Engineer: The target is a cupin 2 conserved barrel domain-containing protein from Candidatus Manganitrophaceae: MPLSIRRWEKPGEPAQKVALEKELKAQGYQPEFWVDKPGTAYTHRKYPSETVLWILRGEAKITLGADTDTLRDGDRITLPPNTHYSLQVLGDKSLLWLIALKKKKK

The starting 64-residue minibinder is: SKEEEEKSNREFLSVAFEFLGEVLEAKAAGDSRKAKIATDELQDAIDAAPESAKKFGFEILKNL

Modelled complex:
């Protein structure tokens, strides 16, 4: 699967937690804030809904099938429903990030 | 909403206090490398924080 990554385009305006959460909610997602230590790894995780992973601060390697890339400050990726991914926290600092699942419609 | 922003601020403060504890522990142990890493983590949290929470973060950093 090709990676649907959006890189951060505002180097002079670092990502802000509340601003990113507000954007995700406006797009119909429910964000959750996560902090993970260096070396933390998630393997073959999946969610039932379309999901956005959005890096606030730090560096993570993400793998979808055969495709691998690195996400840094402000980079986000969109996962289709039921897509397996793996993520590993890189570097020597904790990863600050958001996991946002698409809200169910009534 | 104001309630959601307040929740986000509390999440930030919880994380910032964790990193501050790591800075202080590393300094007490004389571990300058660990102290620098934890300080950078604290700075990252403060930089990502809402403006209302940044004032507390700056005061914490000023006293390190």
């Amino acid at each position: 699967m090709p990676l649907s990554i959006r890189r951060w385009e505002k180097p002079g305006e670092p990502a802000q937690k509340v601003a990113l959460e507000k954007e995700l909610k406006a797009q119909g997602y429910q964000p959750e804030f996560w902090v993970d230590k260096p070396g933390t790894a998630y393997t073959h995780r999946k969610y039932p809904s379309e999901t956005v992973l959005w890096i606030l601060r730090g560096e993570a390697k993400i793998t979808l099938g055969a495709d691998t890339d690195t996400l840094r400050d402000g980079d986000r990726i969109t996962l289709p429903p039921n897509t397996h991914y793996s993520l590993q926290v890189l570097g020597d600092k904790s990863l600050l990030w958001l996991i946002a699942l698409k809200k169910k419609k009534k | 909403s104001k309630e959601e922003e307040e929740k986000s601020n509390r999440e930030f403060l919880s994380v910032a206090f964790e990193f501050l504890g790591e800075v202080l522990e590393a300094k007490a142990a004389g571990d300058s490398r660990k102290a620098k890493i934890a300080t950078d983590e604290l700075q990252d949290a403060i930089d990502a924080a809402p403006e209302s929470a940044k004032k507390f973060g700056f005061e914490i950093l000023k006293n390190l």

Where does it sit?

Analyst: Mainly, its first helix lies against target K17, E21, K25, F33, V35 and K37, and its second against target R57 and the D92–S94 loop. Every structure and binding outcome here is computed, not measured.

Engineer: Binder P50, opening helix 3, rests on target V18. Is predicted binding worse or better with P50T?

Analyst: Far worse. No reliable pose emerges. Proline's rigid ring may help shape the turn into that helix.

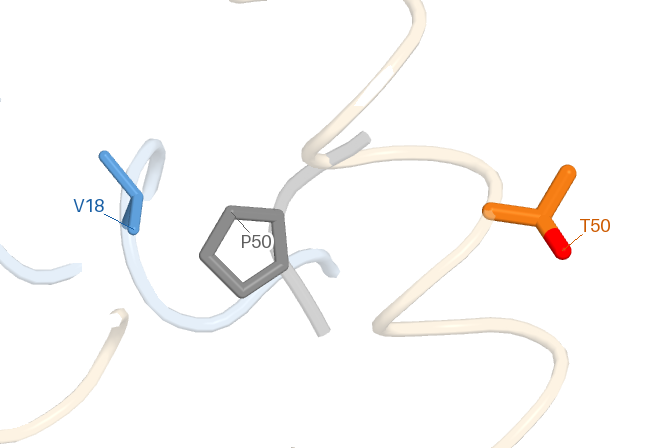
P50T overlaid on the parent pose near target V18, with the old side chain gray, the new orange and target residues blue. Here and below, any dashes link polar atoms that lie close in one sampled model; a bond that most other predictions lack is treated as absent in the text.

Engineer: E41, in helix 2, packs against target K93 and hydrogen-bonds to S94. Should E41S keep, gain or lose binding?

Analyst: Likely keep it, so the parent sequence stays. The pose changes, with serine grazing target R57 and L96. Glutamate's bonds seem dispensable, although this arrangement may depend on them.

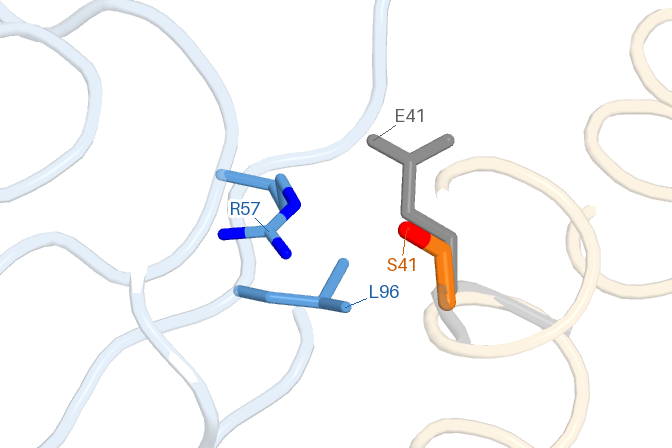
E41S near target R57 and L96, with the parent overlaid on the new pose.

Engineer: I only have budget for improvements. Does E4Y qualify? E4, in helix 1, forms a salt bridge with target K25.

Analyst: It qualifies; predicted binding rises, making this the parent sequence. Tyrosine packs against target E21 and K25 and hydrogen-bonds to E21. Covering their aliphatic stems probably outweighs an exposed salt bridge.

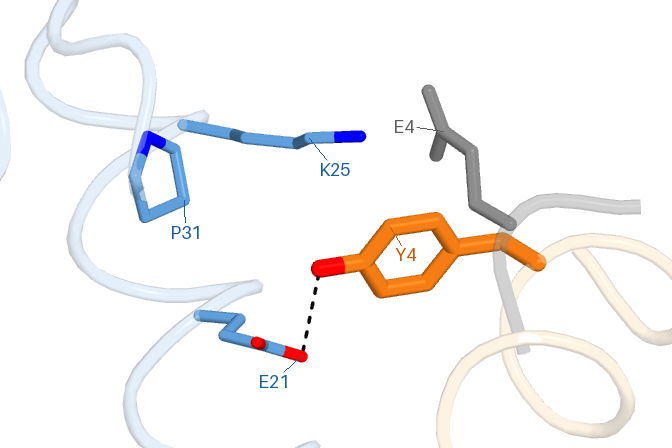
E4Y with target E21, K25 and P31.

Engineer: N9, in helix 1, grazes target V18, and E41 holds target K93 and S94. Worse or better with N9Q/E41F?

Analyst: Worse, as modelled. The pose shifts: Q9 makes no steady contact, and F41 packs against target L56, R57 and L96. Neither substitution can be blamed alone.

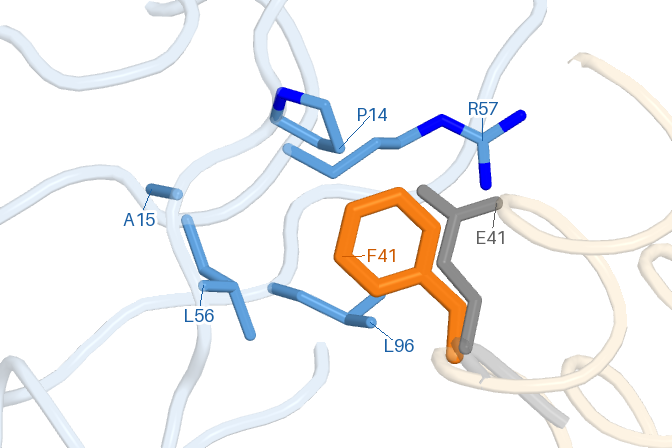
E41F near target L56, R57 and L96, with the parent overlaid on the new pose.

Engineer: Y4 engages target E21 and K25, while loop residue A49 brushes target Q16. What is expected of Y4R/A49P?

Analyst: A large loss of binding, with no dependable pose. Arginine could repel target K25, or proline could strain the loop.

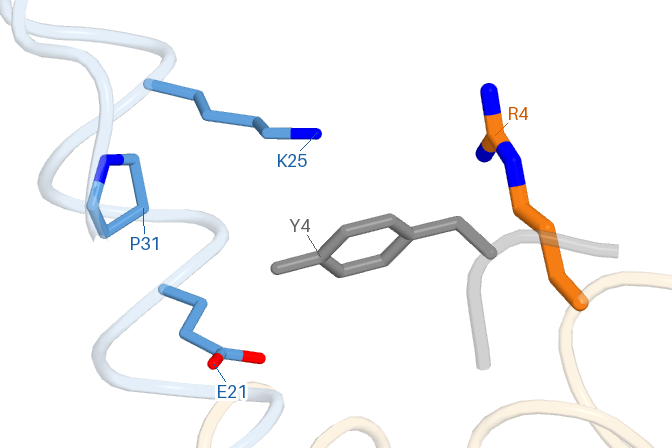
Y4R overlaid on the parent pose near target E21, K25 and P31.

Engineer: S8 hydrogen-bonds to target K17 and E21, N9 grazes V18, and D47's backbone bonds to Q16 and R57. Does S8N/N9D/D47E make my budget?

Analyst: It doesn't; predicted binding falls sharply. The binder cannot be placed confidently, so contacts offer no explanation.

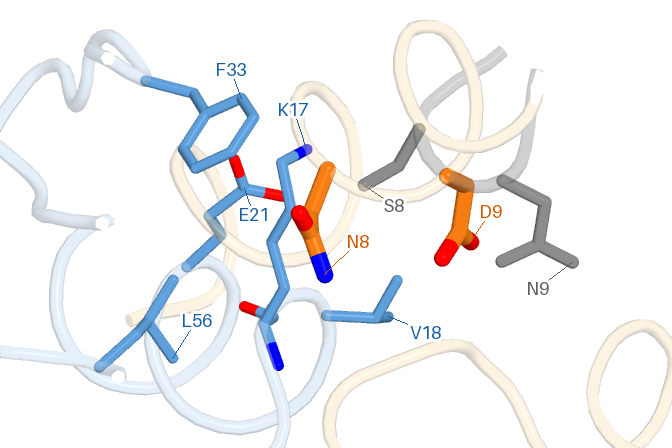
S8N and N9D overlaid on the parent pose near target K17, V18 and E21.

Engineer: E5 packs against target V18 and pairs with target K22. F19 lies on target S94 and L96, and A45 skims L96. Worse or better with E5Q/F19W/A45T?

Analyst: Predicted to be much worse, without a trustworthy pose. Tryptophan may be too bulky, but the substitution at 5 also removes a charge.

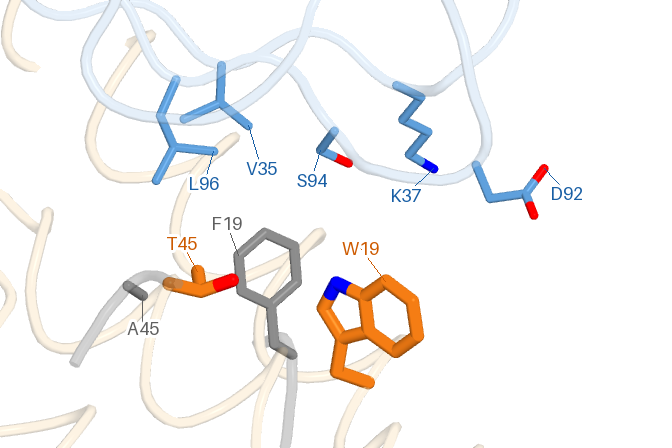
F19W and A45T near target V35, S94 and L96.

Engineer: Take E5K/V15T/D47Y. E5 meets target V18 and K22, V15 packs against F33 and V35, and D47's backbone bonds to Q16 and R57. Keep, gain or lose?

Analyst: Likely to lose binding. Y47 retains the backbone bonds and packs against target P14 and R57, but K5 disengages and T15 only skims its partners. Binder F12 loses its packing on target K17 and F33. The lost salt bridge or a hydroxyl facing a nonpolar patch could be responsible.

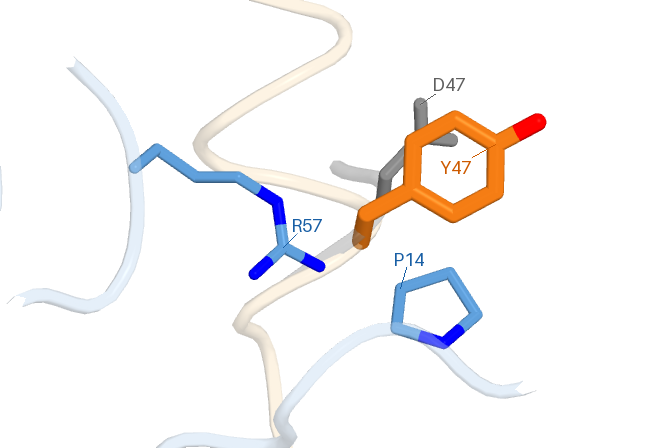
D47Y with target P14 and R57.

Engineer: I37, in helix 2, leans on target D92. Does I37V qualify as an improvement?

Analyst: No; predicted binding is flat, so I37 stays. Valine makes the same contact, suggesting the extra carbon adds little.

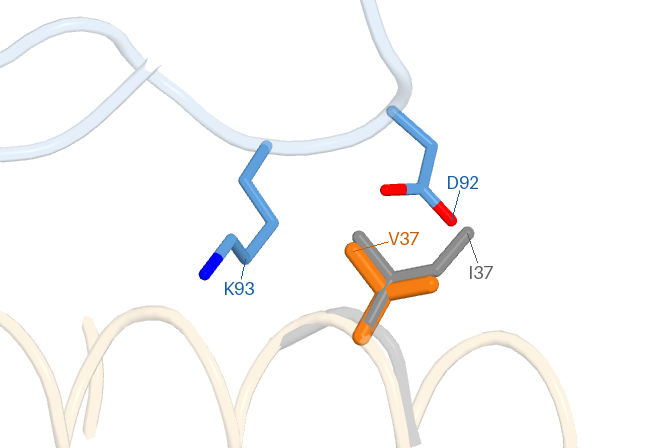
I37V with target D92 and K93.

Engineer: S8 bonds to target K17 and E21, and D47's backbone to Q16 and R57. Binder F17 has no steady target contact. Worse or better with S8N/F17N/D47E?

Analyst: Far better in the predictions, and it becomes the parent sequence. N8 bonds to target E21, N17 stays off the interface, and F12's packing is lost. E47 packs against target P14 and R57 and forms a salt bridge with R57, plausibly through its longer reach. Yet S8N/N9D/D47E shares two substitutions, so either N9D hurts, F17N helps, or both.

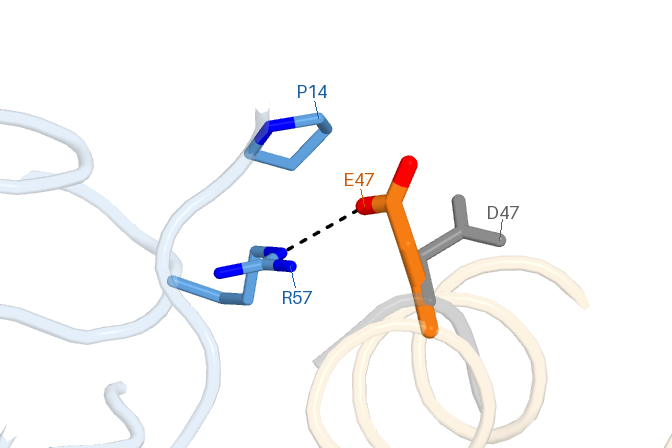
D47E with target P14 and R57.

Engineer: E41 holds target K93 and S94, E47 engages P14, Q16 and R57, and A48 bonds backbone to backbone with K17. What should E41K/E47S/A48M do to binding?

Analyst: Likely reduce it greatly; no convincing pose appears. Lysine near target K93 may be repelled, or methionine may crowd the close backbone approach.

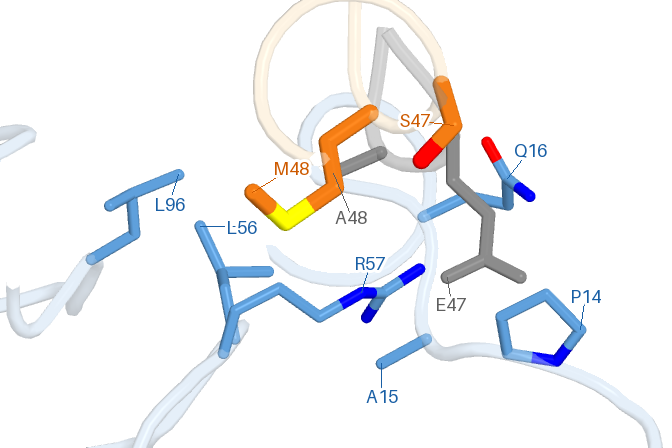
A48M and E47S near target P14, Q16 and R57.

Engineer: A45 skims target L96, and A49 brushes target Q16. Is A45V/A49N worth my budget?

Analyst: It is; predicted binding goes up, and both carry forward. V45 packs against target L96, probably filling space that alanine leaves, while N49 grazes K17 and V18. Binder K7 gains a salt bridge with target E32, and P50 leaves V18. Neither substitution earns sole credit.

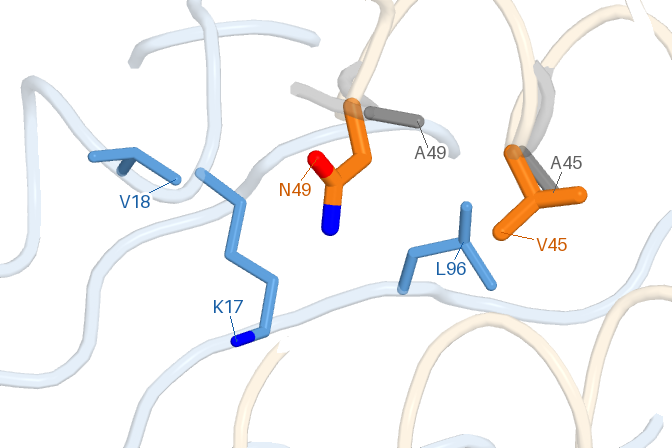
A49N and A45V with target K17, V18 and L96.

Engineer: E22, in helix 1, pairs with target K37, and E41 holds target K93 and S94. Worse or better with E22Y/E41D?

Analyst: Much worse, by prediction. In a different pose, Y22 meets target K93, while D41 pairs with R57 and touches L96. Every mutant at 41 with a defined pose has moved, suggesting glutamate sets the register.

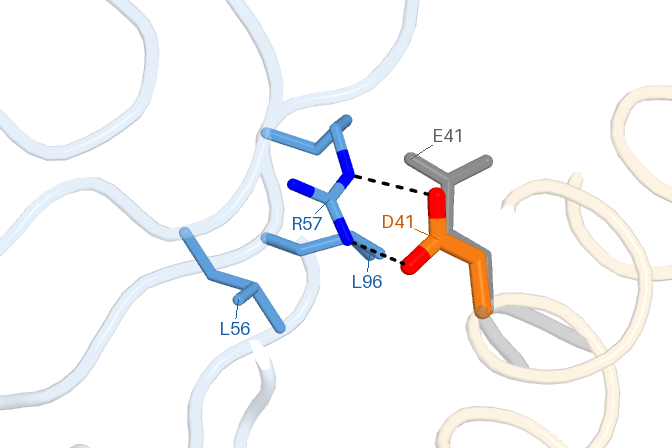
E41D near target L56, R57 and L96, with the parent overlaid on the new pose.

Engineer: F19 covers target S94 and L96, and P50 now rests on target Q16. Is F19L/P50E expected to keep, gain or lose binding?

Analyst: Likely to lose a great deal. Neither new residue makes steady contact, and salt bridges from binder K7 to target E32 and binder E18 to target K37 vanish. Leucine may fall short, though P50T suggests losing proline could suffice.

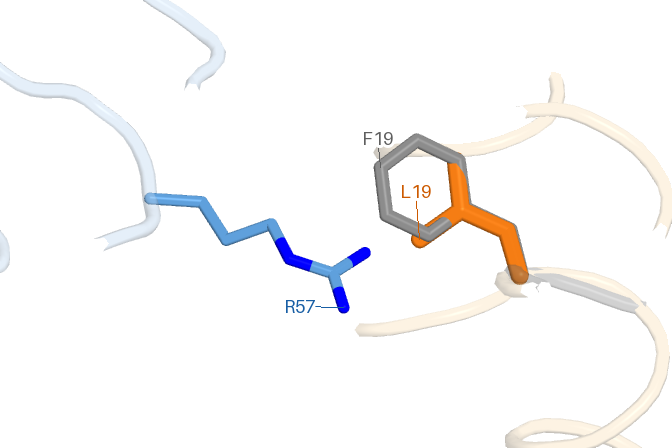
F19L near target R57, with the parent overlaid on the new pose.

Engineer: E47 packs against target P14 and R57 and pairs with R57's charge. Does E47V qualify?

Analyst: It doesn't; modelled binding is about level, so E47 stays. Valine keeps only the P14 contact, implying the salt bridge is not essential.

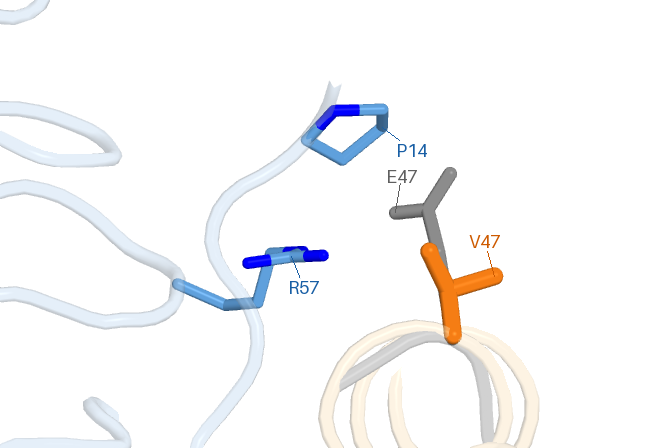
E47V with target P14 and R57.

Engineer: N8 now hydrogen-bonds to target K17, and E47 meets target P14 and R57. Worse or better with N8K/E47D?

Analyst: Predicted far worse, with no credible pose. Earlier parents accommodate D47, so I suspect repulsion between K8 and target K17, but the substitutions aren't separated.

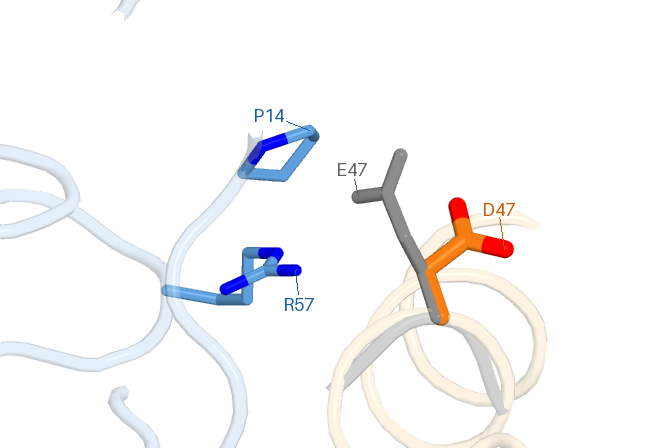
E47D overlaid on the parent pose near target P14 and R57.

Engineer: A48's backbone bonds to target K17, and N49 grazes target K17 and V18. Should A48Y/N49Y keep, gain or lose binding?

Analyst: Likely a heavy loss. Both rings pack against target K17 and F33, and Y48 also reaches L56 and L96. But the backbone bond goes, and Y4 leaves target E21 and K25. The added bulk probably displaces the binder.

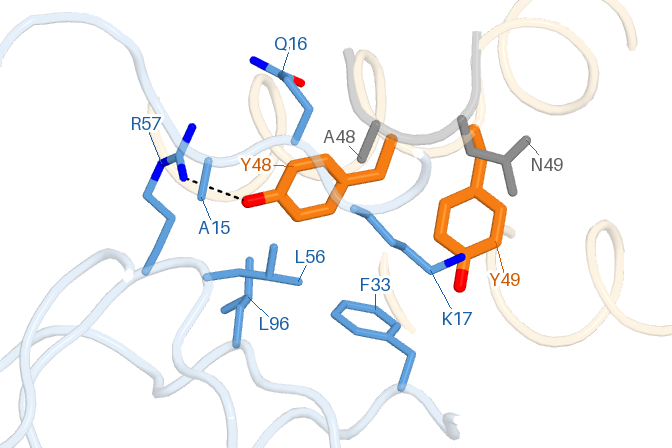
A48Y and N49Y near target K17, F33, L56 and L96, with the parent overlaid on the new pose.

Engineer: Which design comes out best?

Analyst: The one carrying E4Y/S8N/F17N/A45V/D47E/A49N, predicted to bind far better than the start, with a confidently modelled interface: SKEYEEKNNREFLSVANEFLGEVLEAKAAGDSRKAKIATDELQDVIEANPESAKKFGFEILKNL

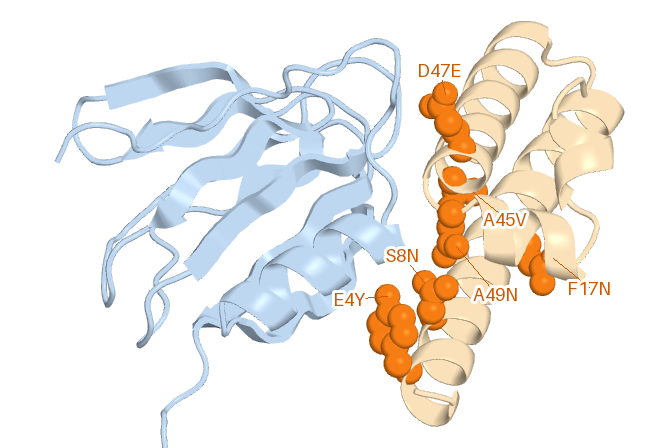
The final complex, with the target pale blue, the binder pale orange and side chains differing from the start as orange spheres.

Engineer: What does this target want from a binder?

Analyst: The predictions favor tyrosine at binder position 4 against target E21 and K25, and a neutral hydrogen-bonder at 8 by target K17. They favor nonpolar V15, F19 and V45 over target V35 and L96, a small residue at 48 and proline at 50. Around these, binder E11, E18, E22 and D44 pair with target lysines, and K7 with target E32. E41 appears to set the pose, although serine fares similarly. Position 47 accepts glutamate or valine, and 37 isoleucine or valine.

They disfavor replacing P50 and, judging only from combined substitutions, bulk at 48, replacing F19, and positive charges facing the target's lysines.